# Mutational analysis of a minibinder against an ESAT-6-like protein

The target was an ESAT-6-like protein from Actinomycetota.

Target sequence: MDNGILVVNFAALQQASADIQKALNTLDSQLGQLERDAAPLVSGWTGEAQQAYEQRQARWRAASQDLQAMLRDIKLAVDDSATDYLDTEKKNVGLFQ

Starting binder sequence: DSELIRKLVREIVKEVDDAVEGIRKRVKKLIKENKDDPEKALELIVDFIDEVIRRLKRRVKAKMALIFRLLKEEEDDDDDDDD

Predicted complex (target, then binder):
């Protein structure tokens, strides 16, 4: 495997990691916006309807946390692989004293 | 291979972005269309969000499994030459 392929693999994995981080941020931001969109619906509701809303909101947040955990696991695996490529590149070039 | 992994990650990101935008647009529409019946609006919103999220989680999980398999095979190729 030549050095050009190792550099391309590292850059591709770095970009993939950055894309995942952006998706994590977007998901969190959009959950917040969804919660703000729903707030007017509950402002005049009875106690039972308000409690049903809170249960549904908790389910939305839990689902978002599940997705965030999956994305974070992917990011960690991609980051570990990128580090392995960097370590291999250092060994191949003999970059030390 | 890392280009396939990058492609799968971009697909995951696109699916997340599309799903979240779809949820946000649908929530806005349902709020406006059901101003007089907030409990109906909430029921429709929850049903839609639950369906979208279930499908999204299934799709992300499938692509995650492929990414992990590809990452493991690249690791094995780099380290398993002595076997």

All structures and outcomes were computational predictions, and none was confirmed by experiment.

## 1. E3D, V9A and I53A

With E3D, V9A and I53A, predicted binding became far worse than for the starting design, which remained the reference. Binder V9 had rested against target A16 and I20, and binder I53 against target A63, while E3 was peripheral. The variant could not be placed reliably on the target. Shortening a nonpolar side chain on each binder helix plausibly removed too much packing.

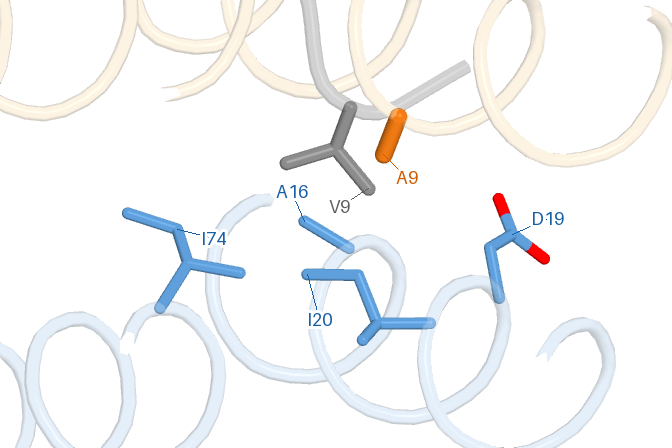
Binder V9A is shown near target A16, D19 and I20, with the old side chain gray, the new one orange and target residues blue. In every panel, a dashed line is a polar contact in that particular model; the text follows the consensus of the predictions, so the two can differ.

## 2. L42Y and D78L

After L42Y and D78L, the binder was predicted to bind worse than the reference. Tyrosine retained the contacts of L42 with target W45 and Y53, reached R56 and hydrogen-bonded to the Q57 backbone. Binder L78 met target D84 and Y85, where aspartate had lacked a stable partner. These added contacts did not explain the decline.

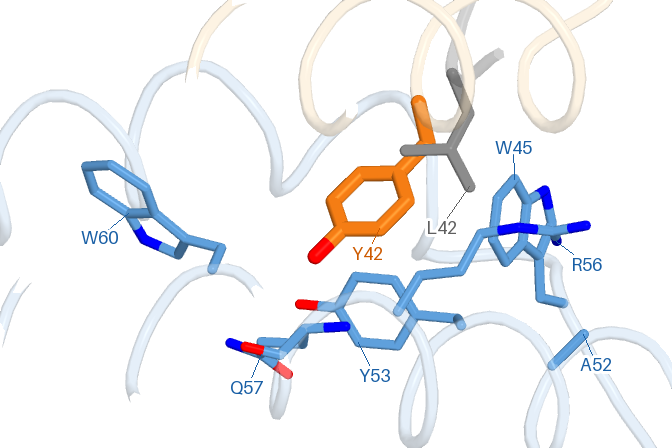
Binder L42Y is shown among target W45, Y53, R56 and Q57.

## 3. I49A and K61R

I49A and K61R moved predicted binding up relative to the reference, and both were carried forward. On the second helix, A49 kept target W60 but lost L34, while R61 engaged target M70 more fully than lysine had. Binder V27 also gained target W60, so the smaller residue at 49 may have let the first helix settle differently, although neither mutation was tested alone.

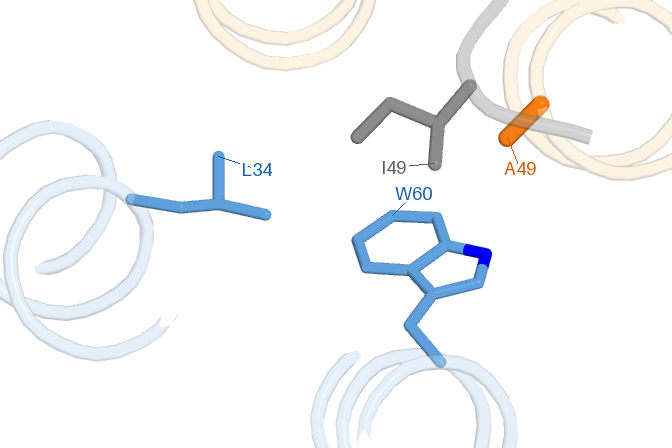
Binder I49A is shown beside target L34 and W60.

## 4. R24V, V46E and D82Y

Checked in silico, R24V, V46E and D82Y looked like an upgrade and entered the reference. Binder E46 added salt bridges to target R56 and R59, a basic patch where valine had only lain against R56. V24 contacted target Q30 and L34 but gave up the arginine's salt bridge to target D37, which binder K28 took over. Y82 found no lasting partner. Better charge pairing was a plausible contributor.

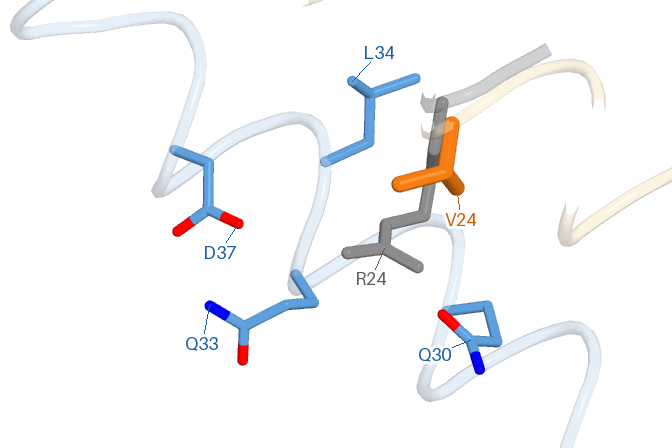
Binder R24V is shown with target Q30, Q33, L34 and D37.

## 5. V24E, K32E and I45V

When it came to V24E, K32E and I45V, modelled binding got worse. Binder position 24 lost target Q30 and brought a negative charge close to target D37. E32 and V45 preserved the contacts with target L41 and W60, respectively, leaving repulsion between the acidic side chains as the most apparent explanation.

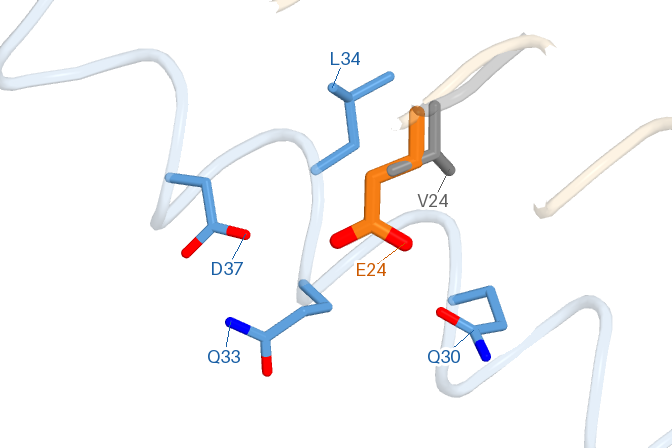
Binder V24E is shown with target Q30, L34 and D37.

## 6. R6Y, V9D and E46S

As for R6Y, V9D and E46S, the binder ended up with weaker predicted binding. Y6 lost the arginine's contacts with target A12 and Q15, and D9 left the nonpolar target I20 to sit beside the like-charged D19. S46 offered a hydrogen bond to target R56 in place of the salt bridges. Any of these changes could have contributed.

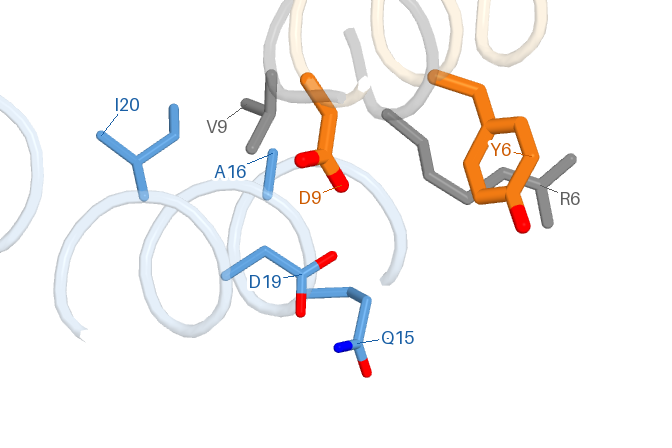
Binder V9D and R6Y are shown near target Q15, A16, D19 and I20, with the old binder laid onto the new pose.

## 7. I23L and E46V

I23L and E46V brought computed binding down against the reference. Binder position 23 had little involvement with the target before or after. Restoring valine at 46 kept contact with target R56 but removed the salt bridges to R56 and R59, suggesting that the glutamate had contributed to the gain in variant 4.

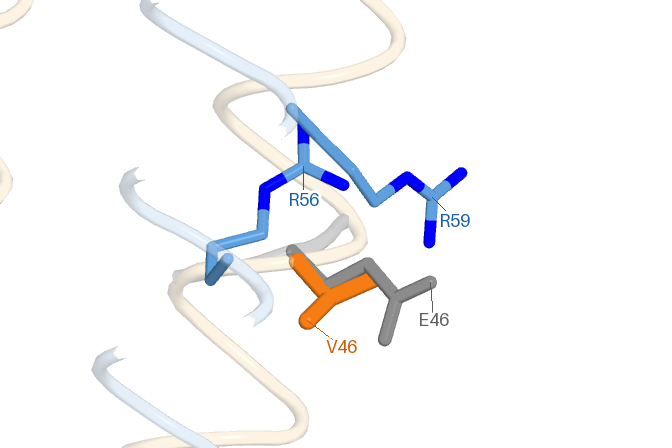
Binder E46V is shown beside target R56 and R59.

## 8. I5V, D78L and D81L

In the model, I5V, D78L and D81L amounted to an improvement, and this variant became the reference. V5 maintained contact with target L13, and L81 only grazed the target. Unlike the aspartate it replaced, L78 lay against target D84, Y85 and T88. Binder Y82 now reached target T88 and K91, hydrogen-bonding to the T88 backbone.

A less acidic, more hydrophobic tail probably extended the interface. Because D78L also appeared in variant 2, L42Y became the likelier cause of that earlier decline.

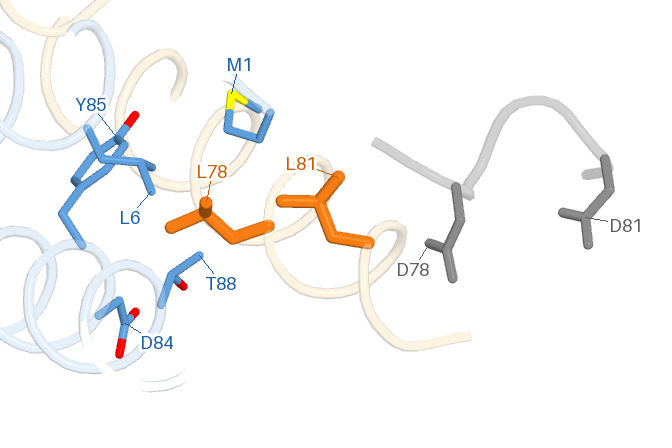
Binder D78L and D81L are shown near target M1, D84, Y85 and T88, with the old binder laid onto the new pose.

## 9. I31K and K57G

With I31K and K57G, predicted binding stayed about where it was, and the reference was retained. Binder position 31 withdrew from the hydrophobic cluster of target L41, V42, W45 and Y53, and G57 lost the lysine's salt bridge to target D66. New contacts from binder V16 to target A23 and L27 may have compensated, but the contacts did not readily explain such tolerance.

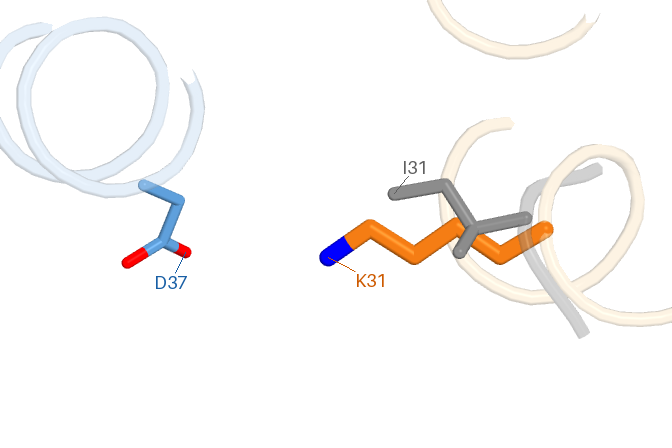
Binder I31K is shown near target D37, with the old binder laid onto the new pose.

## 10. V9E, E46D and L81F

After V9E, E46D and L81F, the binder was expected to bind far worse. E9 still touched target A16 and I20 but placed its charge near target D19. The shorter D46 paired with target R56 and no longer with R59, while F81 made no persistent contact. Repulsion at one site may have compounded a loss of reach at the other.

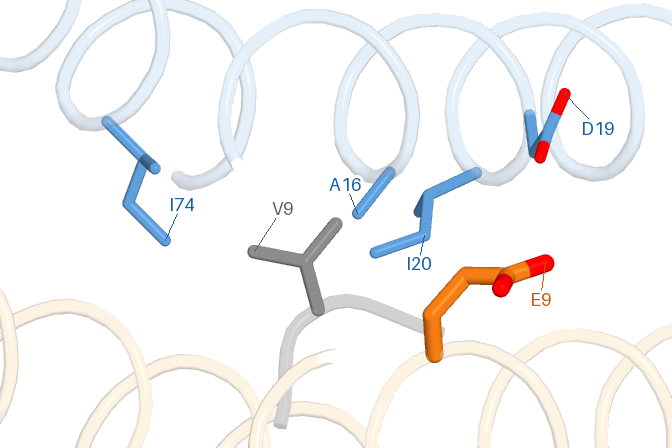
Binder V9E is shown with target A16, D19 and I20.

## 11. R10V and R61N

R10V and R61N left modelled binding essentially flat and were not adopted. Binder position 10 only skimmed target D19 with either side chain, and N61 made contact with target M70, which R61 merely brushed in this reference. Neither arginine appeared essential.

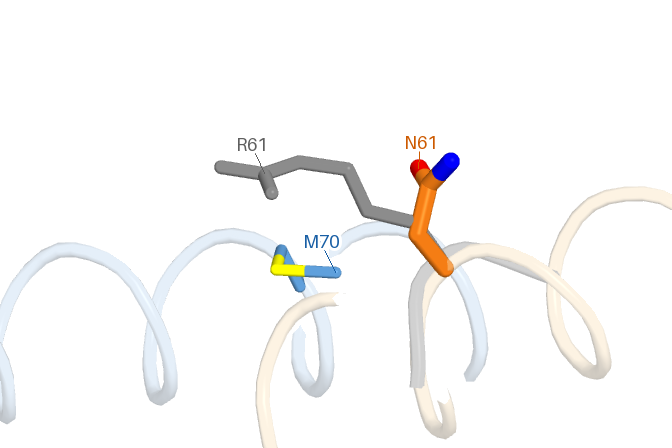
Binder R61N is shown beside target M70.

## 12. V5Y and I67Q

Assessed computationally, V5Y and I67Q looked like a large downgrade. Y5 remained on target L13, although binder S2 lost that residue. Binder I67 had sat against target I74, whereas glutamine scarcely reached it. A polar amide probably suited this nonpolar surface poorly, but the bulkier residue at 5 could also have been responsible.

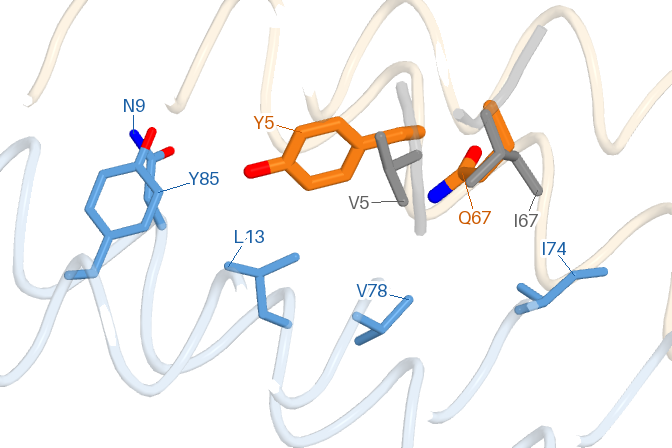
Binder V5Y and I67Q are shown with target N9, L13, I74 and V78.

## 13. V9A, L42K and A49G

In the case of V9A, L42K and A49G, predicted binding weakened. A9 retained target A16 and I20, but K42 kept only target A52, losing W45, Y53 and R56. G49 made only marginal contact with target W60, where alanine had rested. Reduced packing against the target's aromatic residues was a likely cause, and glycine may also have destabilized the helix.

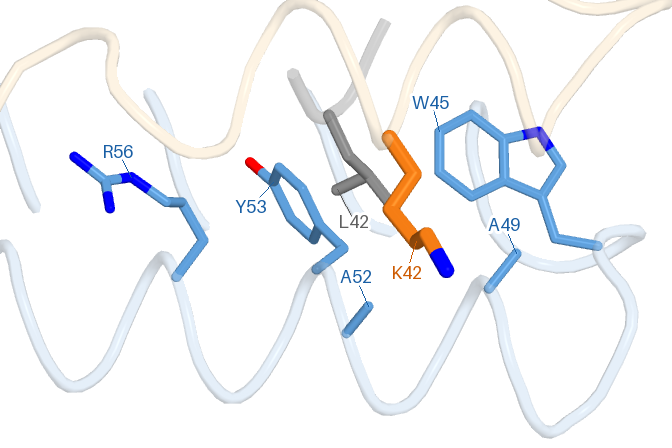
Binder L42K is shown among target W45, A52, Y53 and R56.

## 14. R10F, D17E and L71D

Carrying R10F, D17E and L71D, the binder ended up binding worse in the model. F10 stayed peripheral, and E17 gained contact with target T26. Binder position 71 exchanged nonpolar contacts with target A77 and V78 for a hydrogen bond to S81. That bond probably did not repay the lost packing and the cost of drawing a carboxylate out of water.

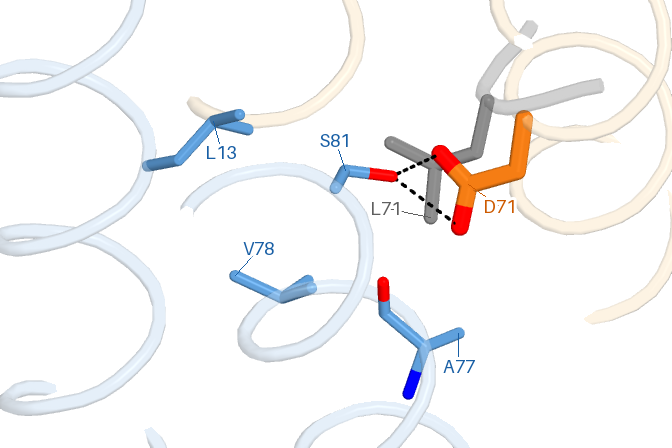
Binder L71D is shown with target A77, V78 and S81.

## 15. D17H and E46L

D17H and E46L lowered predicted binding relative to the reference. Binder position 17 went from slight contact to none that persisted. L46 lay against target R56 but could not form the salt bridges to R56 and R59. As with valine, nonpolar contact seemed a poor substitute for charge pairing.

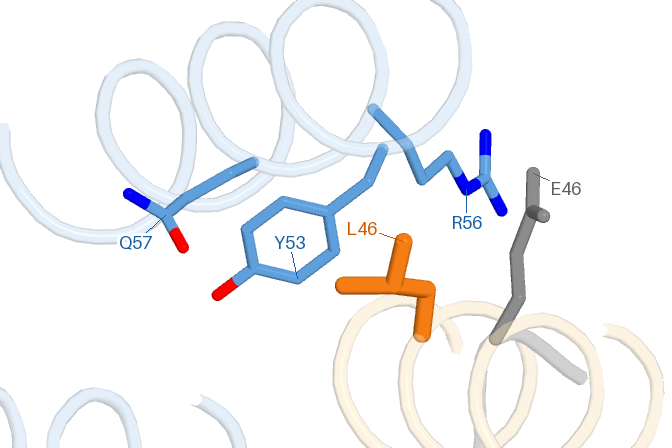
Binder E46L is shown near target Y53, R56 and Q57, with the old binder laid onto the new pose.

## 16. L42W and L78S

In silico, L42W and L78S appeared to be a major setback. W42 kept target W45, Y53 and R56 but lost A52, and binder I31 lost target Y53. S78 gave up the leucine's contacts with target D84, Y85 and T88, and the hydrogen bond from binder Y82 also disappeared. Crowding around 42 and a loosened tail were both plausible causes.

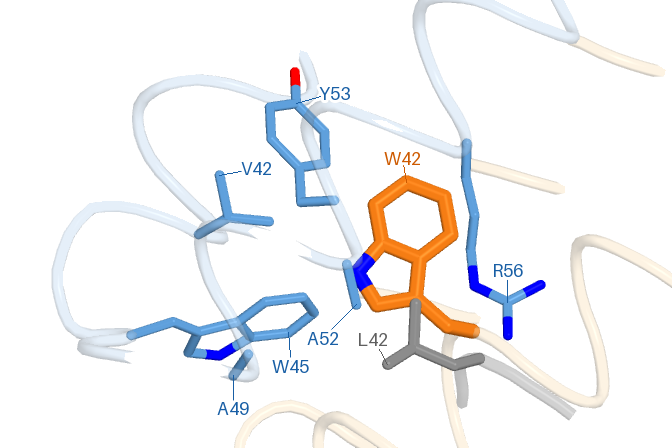
Binder L42W is shown among target W45, A52, Y53 and R56.

## 17. D17H and L81W

With D17H and L81W, computed binding remained about level, so the reference stood. H17 stayed at the margin of the interface. W81 reached target L6 and T88, but binder Y82 lost its packing against T88, possibly offsetting the gain. The tolerance of D17H here pointed to E46L as the liability in variant 15.

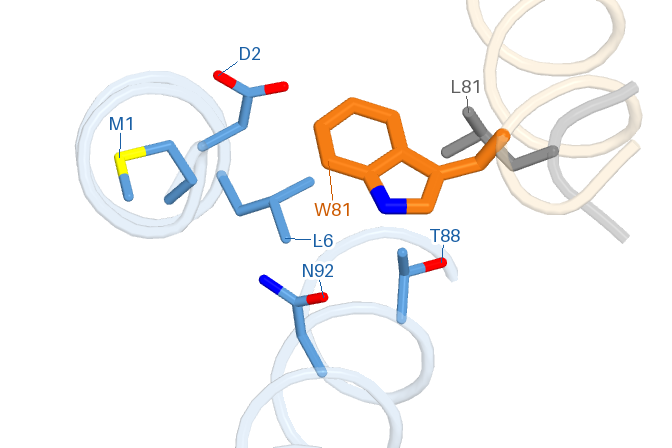
Binder L81W is shown near target M1, L6 and T88.

## 18. E3D, I31V and I53M

As for E3D, I31V and I53M, the binder was predicted to bind about as well as before, and none was kept. D3 remained peripheral, V31 held target L41, V42 and W45 without Y53, and M53 added target S64 to the existing A63 contact. The large loss in variant 1 therefore probably arose from one or both alanines rather than E3D.

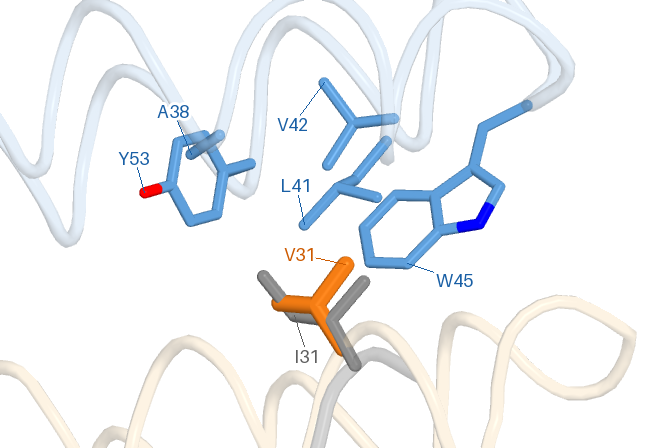
Binder I31V is shown with target L41, V42, W45 and Y53.

## 19. K28R, E46L and E74L

K28R, E46L and E74L sent predicted binding down against the reference. R28 lost the lysine's contacts, including the salt bridge to target D37, and L46 again lacked those to target R56 and R59. L74 gained target L13 and still contacted Y85, now hydrogen-bonding through its backbone. The missing charge pairs offered the simplest explanation.

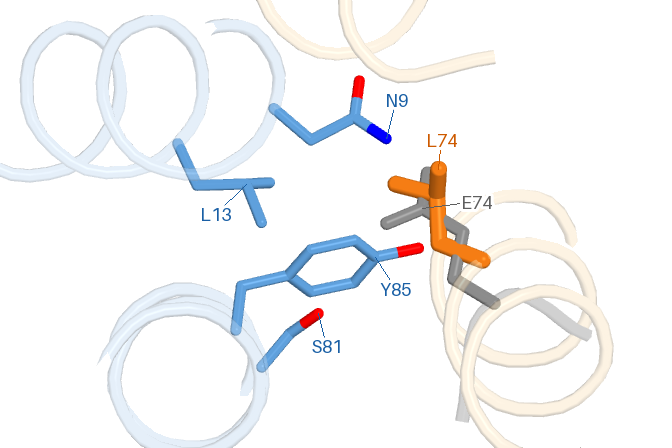
Binder E74L is shown near target L13, S81 and Y85.

## Final design and target preferences

Variant 8 was the best design overall, with a confidently modelled interface and far better predicted binding than the start. It carried I5V, R24V, V46E, I49A, K61R, D78L, D81L and D82Y.

Final binder sequence: DSELVRKLVREIVKEVDDAVEGIVKRVKKLIKENKDDPEKALELIEDFADEVIRRLKRRVRAKMALIFRLLKEEEDDLDDLYD

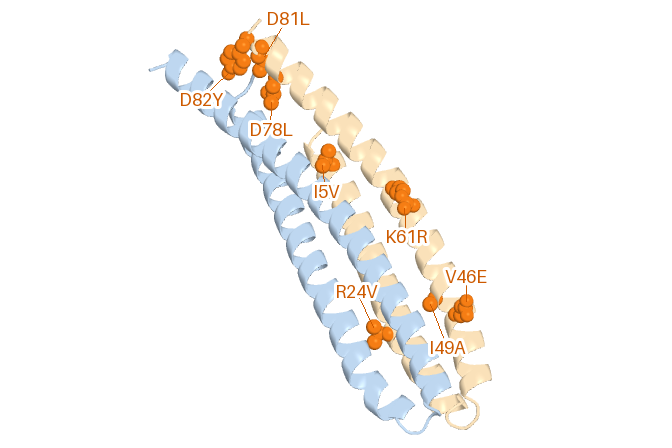
The final complex is shown with the target pale blue, the binder pale orange and the side chains that differ from the start as orange spheres.

Because mutations were always combined, preferences at single positions were inferred. The predictions favored two binder helices presenting a long aliphatic face: V9 against target A16 and I20, L42 against target W45 and Y53, I67 and L71 against target I74, A77 and V78, and a small A49 beside target W60. They also favored a less acidic tail, with L78 and Y82 covering the target from D84 to K91.

The clearest charge preference was for glutamate at binder position 46, long enough to pair with both target R56 and R59. Near target D37, the favored arrangement was a neutral V24 with a basic K28. Binder positions 3, 10, 17, 31, 57, 61 and 81 accepted at least some substitutions. The predictions disfavored acids at binder positions 9 and 24, which faced target aspartates, as well as alanine at 9, aromatic residues or lysine at 42, every tested replacement of E46, and polar side chains at 67, 71 and 78.